A nanobody against an Arthrobacter cupin domain-containing protein

The starting design was a 115-residue nanobody that sat with all three CDR loops and part of its framework against the strands and neighbouring loops of a cupin domain-containing protein from Arthrobacter. All structures and binding outcomes here were computed, and none was measured.

Target sequence: MTYQTMSFDSLRPASGAAVFHGSEHGAHASFFVNSRGAERHRHPYEEIFVLLDGEIDFIIDGESGHAASETVIVIPAHTWHEFTATSADGVKMVNIHPVAQMQTEWAR

Starting nanobody sequence: QVQLVESGGGLVQAGGSLRLSCAASGFTFSILLSAWYRQAPGKEREWVAAIASRTGRTKYADSVKGRFTISRDNAKNTVYLQMNSLKPEDTAVYYCYVFSGGDYWGQGTQVTVSA

Numbering is sequential along each chain, with no antibody scheme applied. In CDR1, Phe29, Ser30 and Leu32 met the target's Gly37–Glu39 loop, while Leu33 lay on target Thr84 and Thr86. CDR2 faced acidic strands, where Arg54, Arg57 and Lys59 formed salt bridges with target Glu82, Asp57 and Glu55, respectively. Framework Tyr37 joined CDR3 residues Tyr97 and Phe99 around target Arg36. Each mutant was built on and compared with the baseline, meaning the best design up to that point.

The first mutant combined Leu33→Gln, Arg57→Asn and Phe99→Thr. Leu33 had rested on the two target threonines, Arg57 on target Asp57 and His66, and Phe99 on target Arg36 and Gly37. This binder was predicted to bind far more weakly than the baseline. It could not be placed reliably, plausibly because two hydrophobic side chains and a salt bridge went at once.

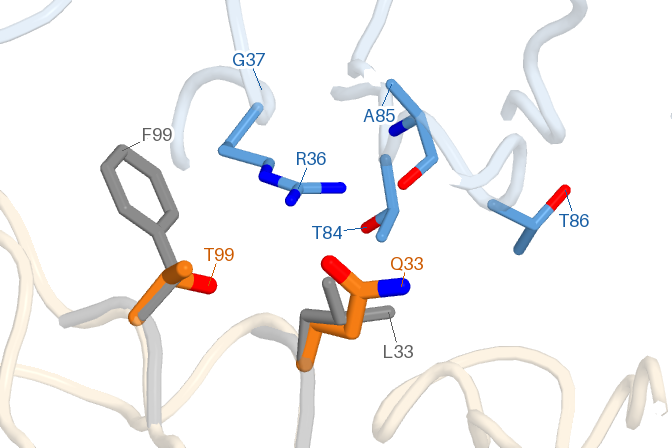
Leu33→Gln and Phe99→Thr on the baseline's pose near target Arg36, Gly37, Thr84 and Thr86, with old side chains gray, new ones orange and target residues blue. Here and below, any dashes link polar atoms that lie close in one sampled model; only those that persist from model to model count as bonds in the text.

Ser53→Val, Phe99→Tyr and Ser100→Ala came next. Neither serine had touched the target consistently, whereas Phe99 had lain against target Arg36 and Gly37. The mutations rendered the binder more potent in the prediction, and all three entered the baseline. Tyr99 kept the same partners, and Val53 and Ala100 found no lasting ones, so the contacts did not explain the gain.

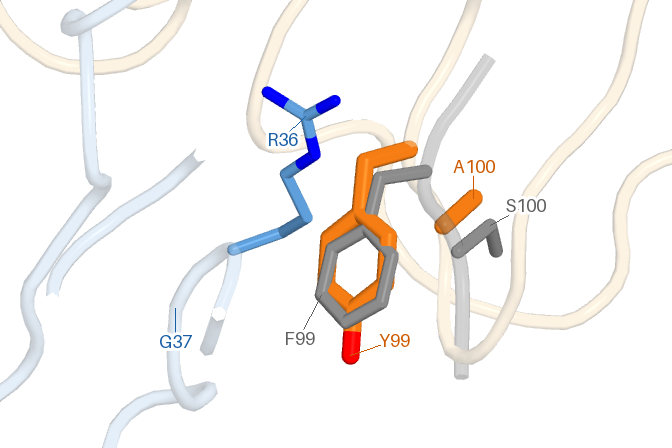
Phe99→Tyr and Ser100→Ala, with target Arg36 and Gly37.

Another mutant carried Leu32→Ile, Tyr97→Phe and Asp103→Val. Leu32 had covered target Gly37 to Glu39 and made a backbone hydrogen bond to target Thr84. Tyr97 had hydrogen-bonded to target Arg36, which Asp103 only grazed. For this set, predicted binding got much worse, and no dependable pose emerged. Altered branching at position 32 or the loss of polar groups near the arginine could have been responsible.

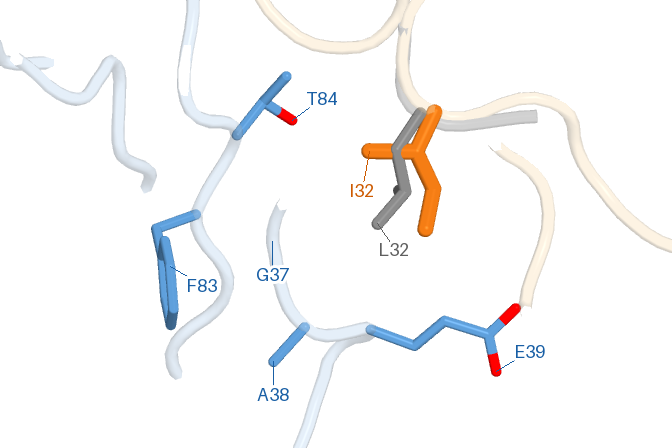
Leu32→Ile on the baseline's pose, beside target Gly37, Ala38, Glu39 and Thr84.

Leu32→Phe, Leu33→Gly and Arg57→Pro were evaluated together. The leucines had covered the target's Gly37 loop and threonine pair, and Arg57 had paired with target Asp57. This binder was expected to bind much less strongly than the baseline. Its position was uncertain, but glycine offers no side chain for packing, and proline both removes the charge and constrains the backbone.

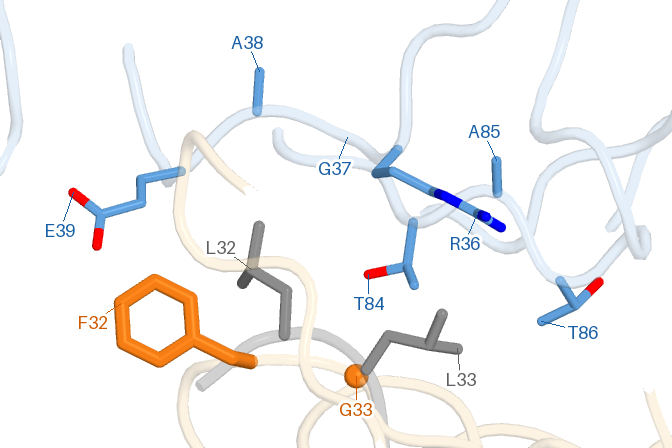
Leu32→Phe and Leu33→Gly on the baseline's pose, with target Arg36–Glu39 and Thr84–Thr86.

Ser30→Thr and Thr55→Met changed two small polar residues. Ser30 had made a backbone hydrogen bond to target Glu39, and Thr55 had hydrogen-bonded to target Asp57 while touching target Ile59. The pair made the binder more potent as modelled and was carried forward. Thr30 still hydrogen-bonded to Glu39. Met55 gave up its predecessor's hydrogen bond but spread over target Asp57, Phe58, Ile59, Phe83 and Thr84. Binder Lys59 also gained contact with target Thr86, while binder Arg54 lost its packing on target Glu82 but kept the salt bridge. A long, flexible hydrophobic side chain probably suited this strand surface, although neither mutation was tested alone.

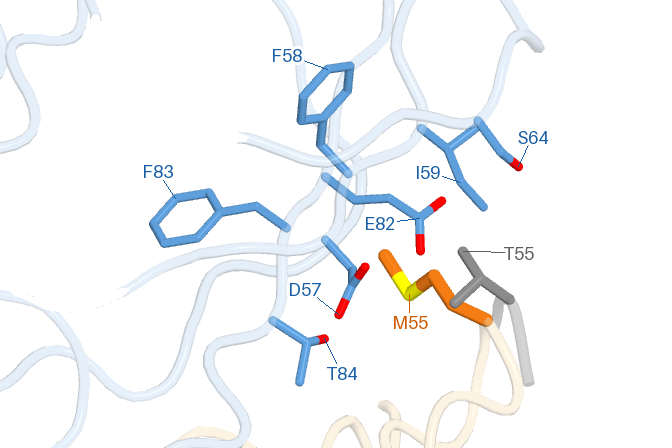
Thr55→Met among target Asp57, Phe58, Ile59, Phe83 and Thr84.

Arg54→Pro replaced the residue that bridged to target Glu82. With this single mutation, computed binding got far worse. No convincing complex was predicted. Losing the charge pair was one likely cause, though proline might also have distorted CDR2.

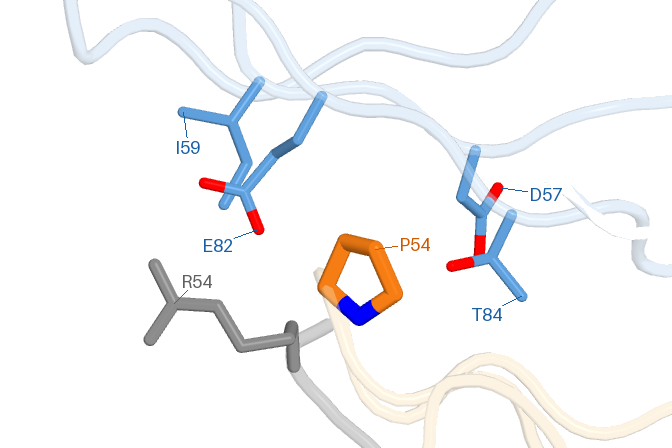
Arg54→Pro, with target Asp57, Ile59, Glu82 and Thr84.

The next mutant held Thr30→Arg, Tyr99→Trp and Ala100→Ser. Thr30 had packed and hydrogen-bonded with target Glu39, Tyr99 had covered target Arg36 and Gly37, and Ala100 had no regular partner. This binder's predicted affinity fell far below the baseline's. Arg30 held Glu39 only through a backbone hydrogen bond, Trp99 touched only Arg36, and binder Met55 left target Thr84. The larger side chains seemed to fit less well, and arginine formed no salt bridge despite the nearby acid.

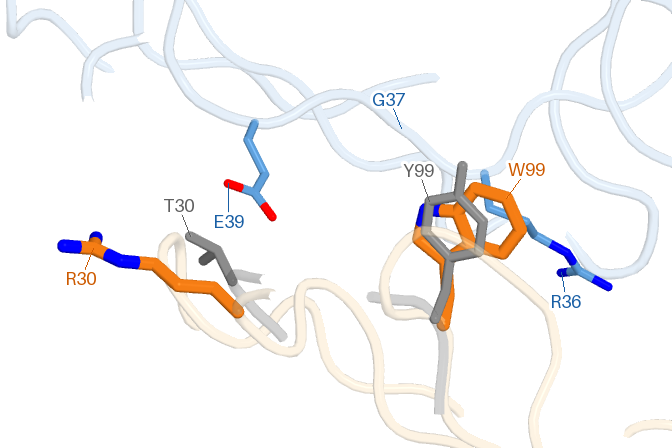
Tyr99→Trp and Thr30→Arg, with target Arg36, Gly37 and Glu39.

Leu33→Arg was paired with Arg57→Gly. Leu33 had sat on target Thr84 and Thr86, and Arg57 had bridged to target Asp57 and hydrogen-bonded to target His66. These mutations left the binder far less potent in the prediction, without a settled pose. They probably put a bulky charge where compact packing was needed while removing a charge that had a partner.

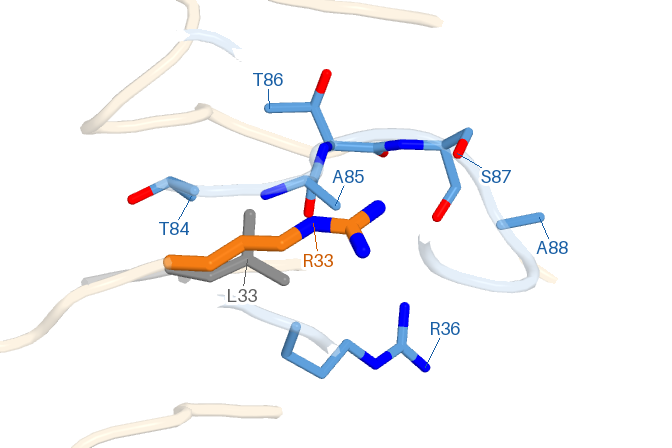
Leu33→Arg on the baseline's pose, near target Arg36 and Thr84–Ala88.

Tyr99→Met exchanged the ring lying on target Arg36 and Gly37 for a flexible chain. Here, modelled binding got much worse. Met99 reached only Arg36, and binder Phe29 lost contact with target Glu39. The result suggested that hydrophobicity alone was insufficient, and that a flat ring better matched the arginine and the exposed backbone at glycine.

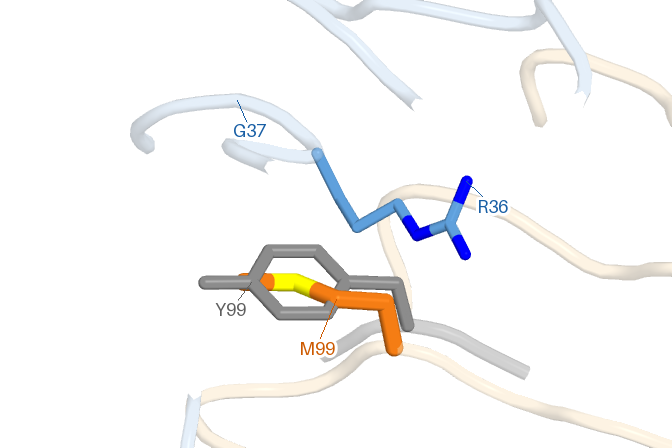
Tyr99→Met beside target Arg36 and Gly37.

Thr30→Ile, Leu33→Ile and Ile51→Phe were evaluated as a group. Thr30 had hydrogen-bonded to target Glu39, Leu33 had covered the target threonines, and Ile51 had just brushed target Thr86. This binder was computed to bind far more weakly than the baseline, and its placement was unresolved. A lost hydroxyl, a reshaped side chain at 33 or added bulk at 51 could each have contributed.

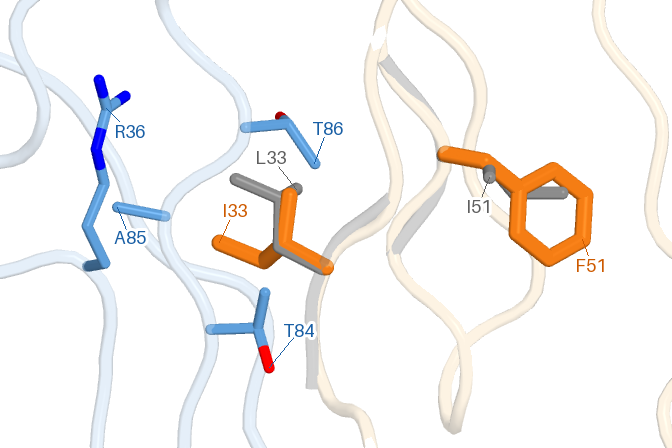
Leu33→Ile and Ile51→Phe on the baseline's pose, with target Arg36 and Thr84–Thr86.

Ala50→Gly, Arg54→Tyr and Tyr99→Thr followed. Ala50 had made marginal contact with target Thr86, Arg54 had paired with target Glu82, and Tyr99 had rested on target Arg36 and Gly37. The mutations sharply reduced the binder's expected potency. There was no trustworthy pose to inspect, but the loss agreed with the single mutations at 54 and 99.

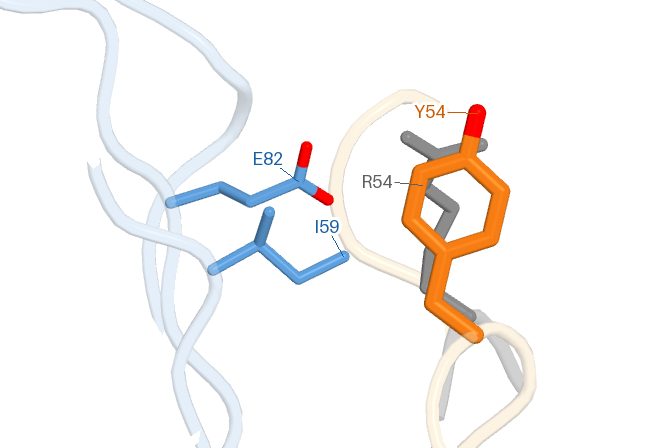
Arg54→Tyr on the baseline's pose, near target Ile59 and Glu82.

A further mutant combined Phe29→Tyr, Leu32→Gln and Lys59→Ile. Phe29 had touched target Glu39 and Arg108, Leu32 had covered target Gly37 and Ala38, and Lys59 had bridged to target Glu55 and touched target Thr86. When it came to this combination, predicted binding got far worse. No reliable arrangement was found, perhaps because a nonpolar contact became polar as a salt bridge disappeared.

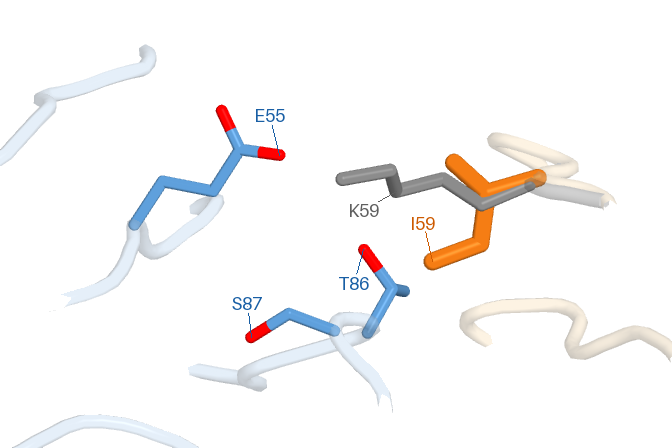
Lys59→Ile on the baseline's pose, with target Glu55, Thr86 and Ser87.

Ala50→Pro altered a residue that had scarcely reached target Thr86. This binder was predicted to bind more weakly than the baseline. Pro50 made the same faint contact, but binder Leu33 lost its packing against Thr86, as did binder Tyr97 against target Arg36. The proline probably acted indirectly by shifting nearby parts of the binding face.

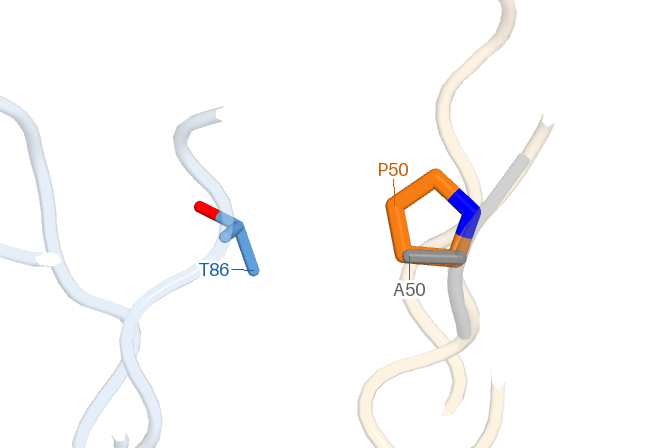
Ala50→Pro beside target Thr86.

Phe29→Asp and Leu32→Tyr both lay in CDR1, where Phe29 had met target Glu39 and Arg108, and Leu32 target Gly37 and Ala38. Together they rendered the modelled binder much less potent, with no clear docking position. Aspartate may have been repelled by Glu39, and tyrosine may have been too large to lie against the loop.

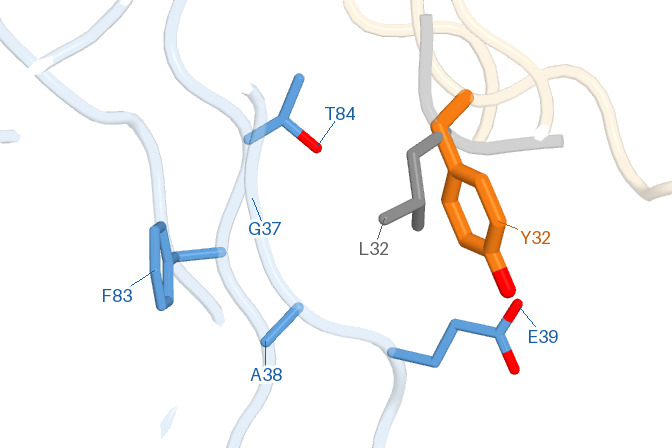
Leu32→Tyr, with target Gly37–Glu39, Phe83 and Thr84.

Thr28→Ser, Ala50→Gln and Ala52→Ser were made together. Thr28 had no persistent contact, Ala50 had skimmed target Thr86, and Ala52 had pressed on target Thr84. In this case, computed binding got much worse, and the complex was poorly defined. Larger or more polar side chains may not have fitted where the alanines approached the target.

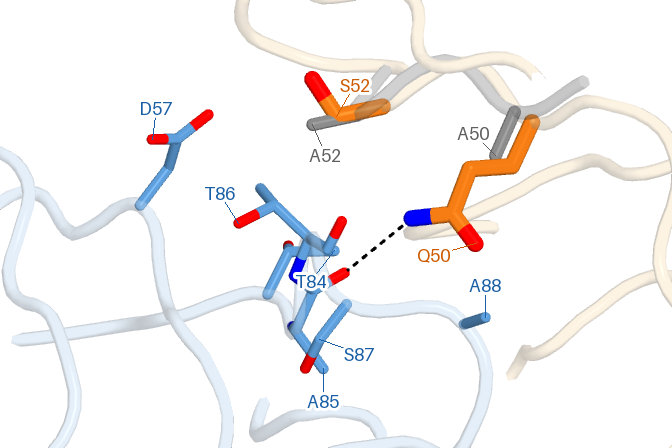
Ala50→Gln and Ala52→Ser, with target Asp57 and Thr84–Ala88.

Tyr97→Asn shortened a residue that had both packed against target Arg36 and hydrogen-bonded to it. This binder was predicted to bind more strongly than the baseline, and replaced it. Asn97 kept a hydrogen bond to Arg36, which gained a salt bridge with binder Asp103 and lost its hydrogen bond with binder Tyr37. The smaller side chain plausibly let the arginine reach the aspartate. Elsewhere on the binder, Thr30 added a backbone hydrogen bond to target Glu39 and Arg54 regained packing on target Glu82, while Phe29 left target Glu39 and Met55 left target Thr84.

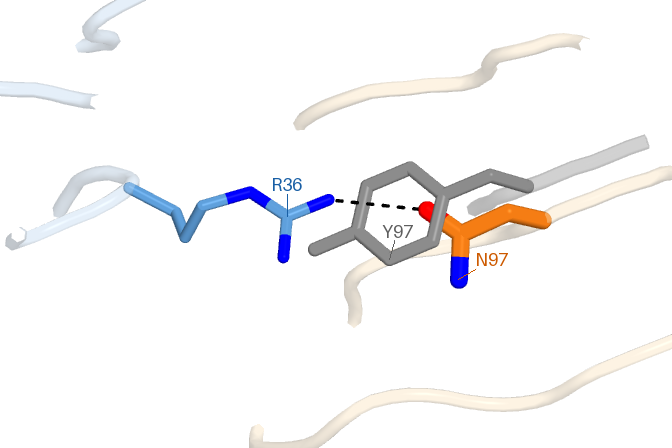
Tyr97→Asn beside target Arg36.

Arg57→Tyr replaced a side chain that had lain against target Asp57 and formed a salt bridge with it. The mutation made the binder far less potent in the prediction, and no credible pose remained. A neutral ring apparently could not stand in for the positive charge.

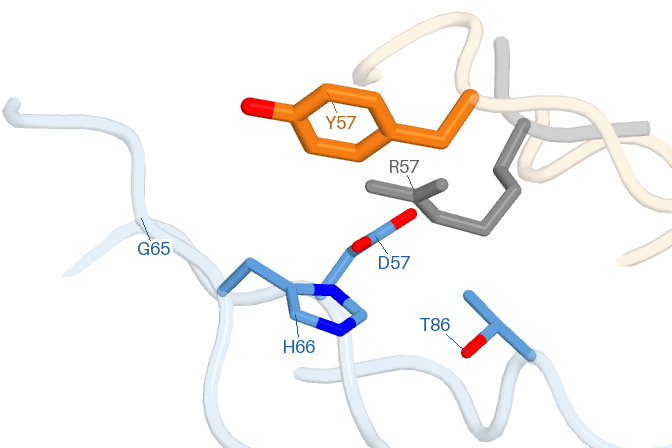
Arg57→Tyr, with target Asp57, Gly65, His66 and Thr86.

The best design overall was the Tyr97→Asn mutant, which also carried Ser30→Thr, Ser53→Val, Thr55→Met, Phe99→Tyr and Ser100→Ala. Its predicted binding was far better than that of the starting design, although the interface was modelled with only moderate confidence.

Final nanobody sequence: QVQLVESGGGLVQAGGSLRLSCAASGFTFTILLSAWYRQAPGKEREWVAAIAVRMGRTKYADSVKGRFTISRDNAKNTVYLQMNSLKPEDTAVYYCNVYAGGDYWGQGTQVTVSA

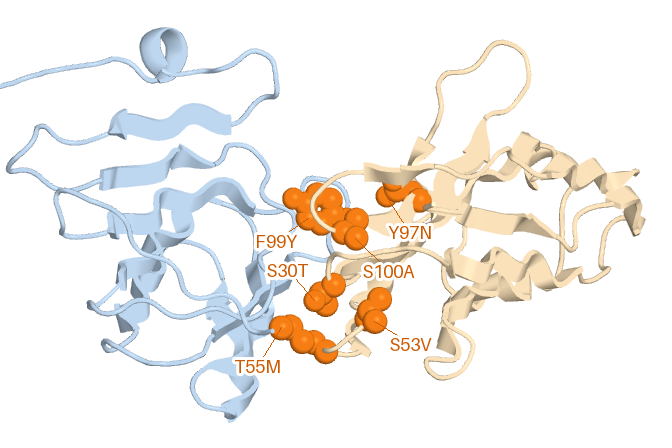
The whole final complex, with the target pale blue, the binder pale orange and side chains that differ from the start as orange spheres.

Against this target, the predictions favored positive side chains at binder positions 54, 57 and 59, facing target Glu82, Asp57 and Glu55. Single mutations supported the first two, while Lys59 was changed only in combination. They also favored nonpolar packing, with Leu32 on the target's Gly37–Glu39 loop, Leu33 and a small Ala52 at the target threonines, and Met55 across the strands near target Ile59. Met55 arrived together with Thr30, a hydrogen-bond partner for target Glu39, so their contributions could not be separated. Target Arg36 was best served by a tyrosine ring at 99, a short polar Asn97 and an acidic Asp103.

The clearest things to avoid were proline at binder positions 50 and 54, tyrosine at 57 and methionine at 99, each of which lowered predicted binding on its own. Every mutant that replaced Leu32 or Leu33 also fared far worse, even with isoleucine. Those mutants all carried other changes, but on the available evidence the predictions favored keeping both leucines.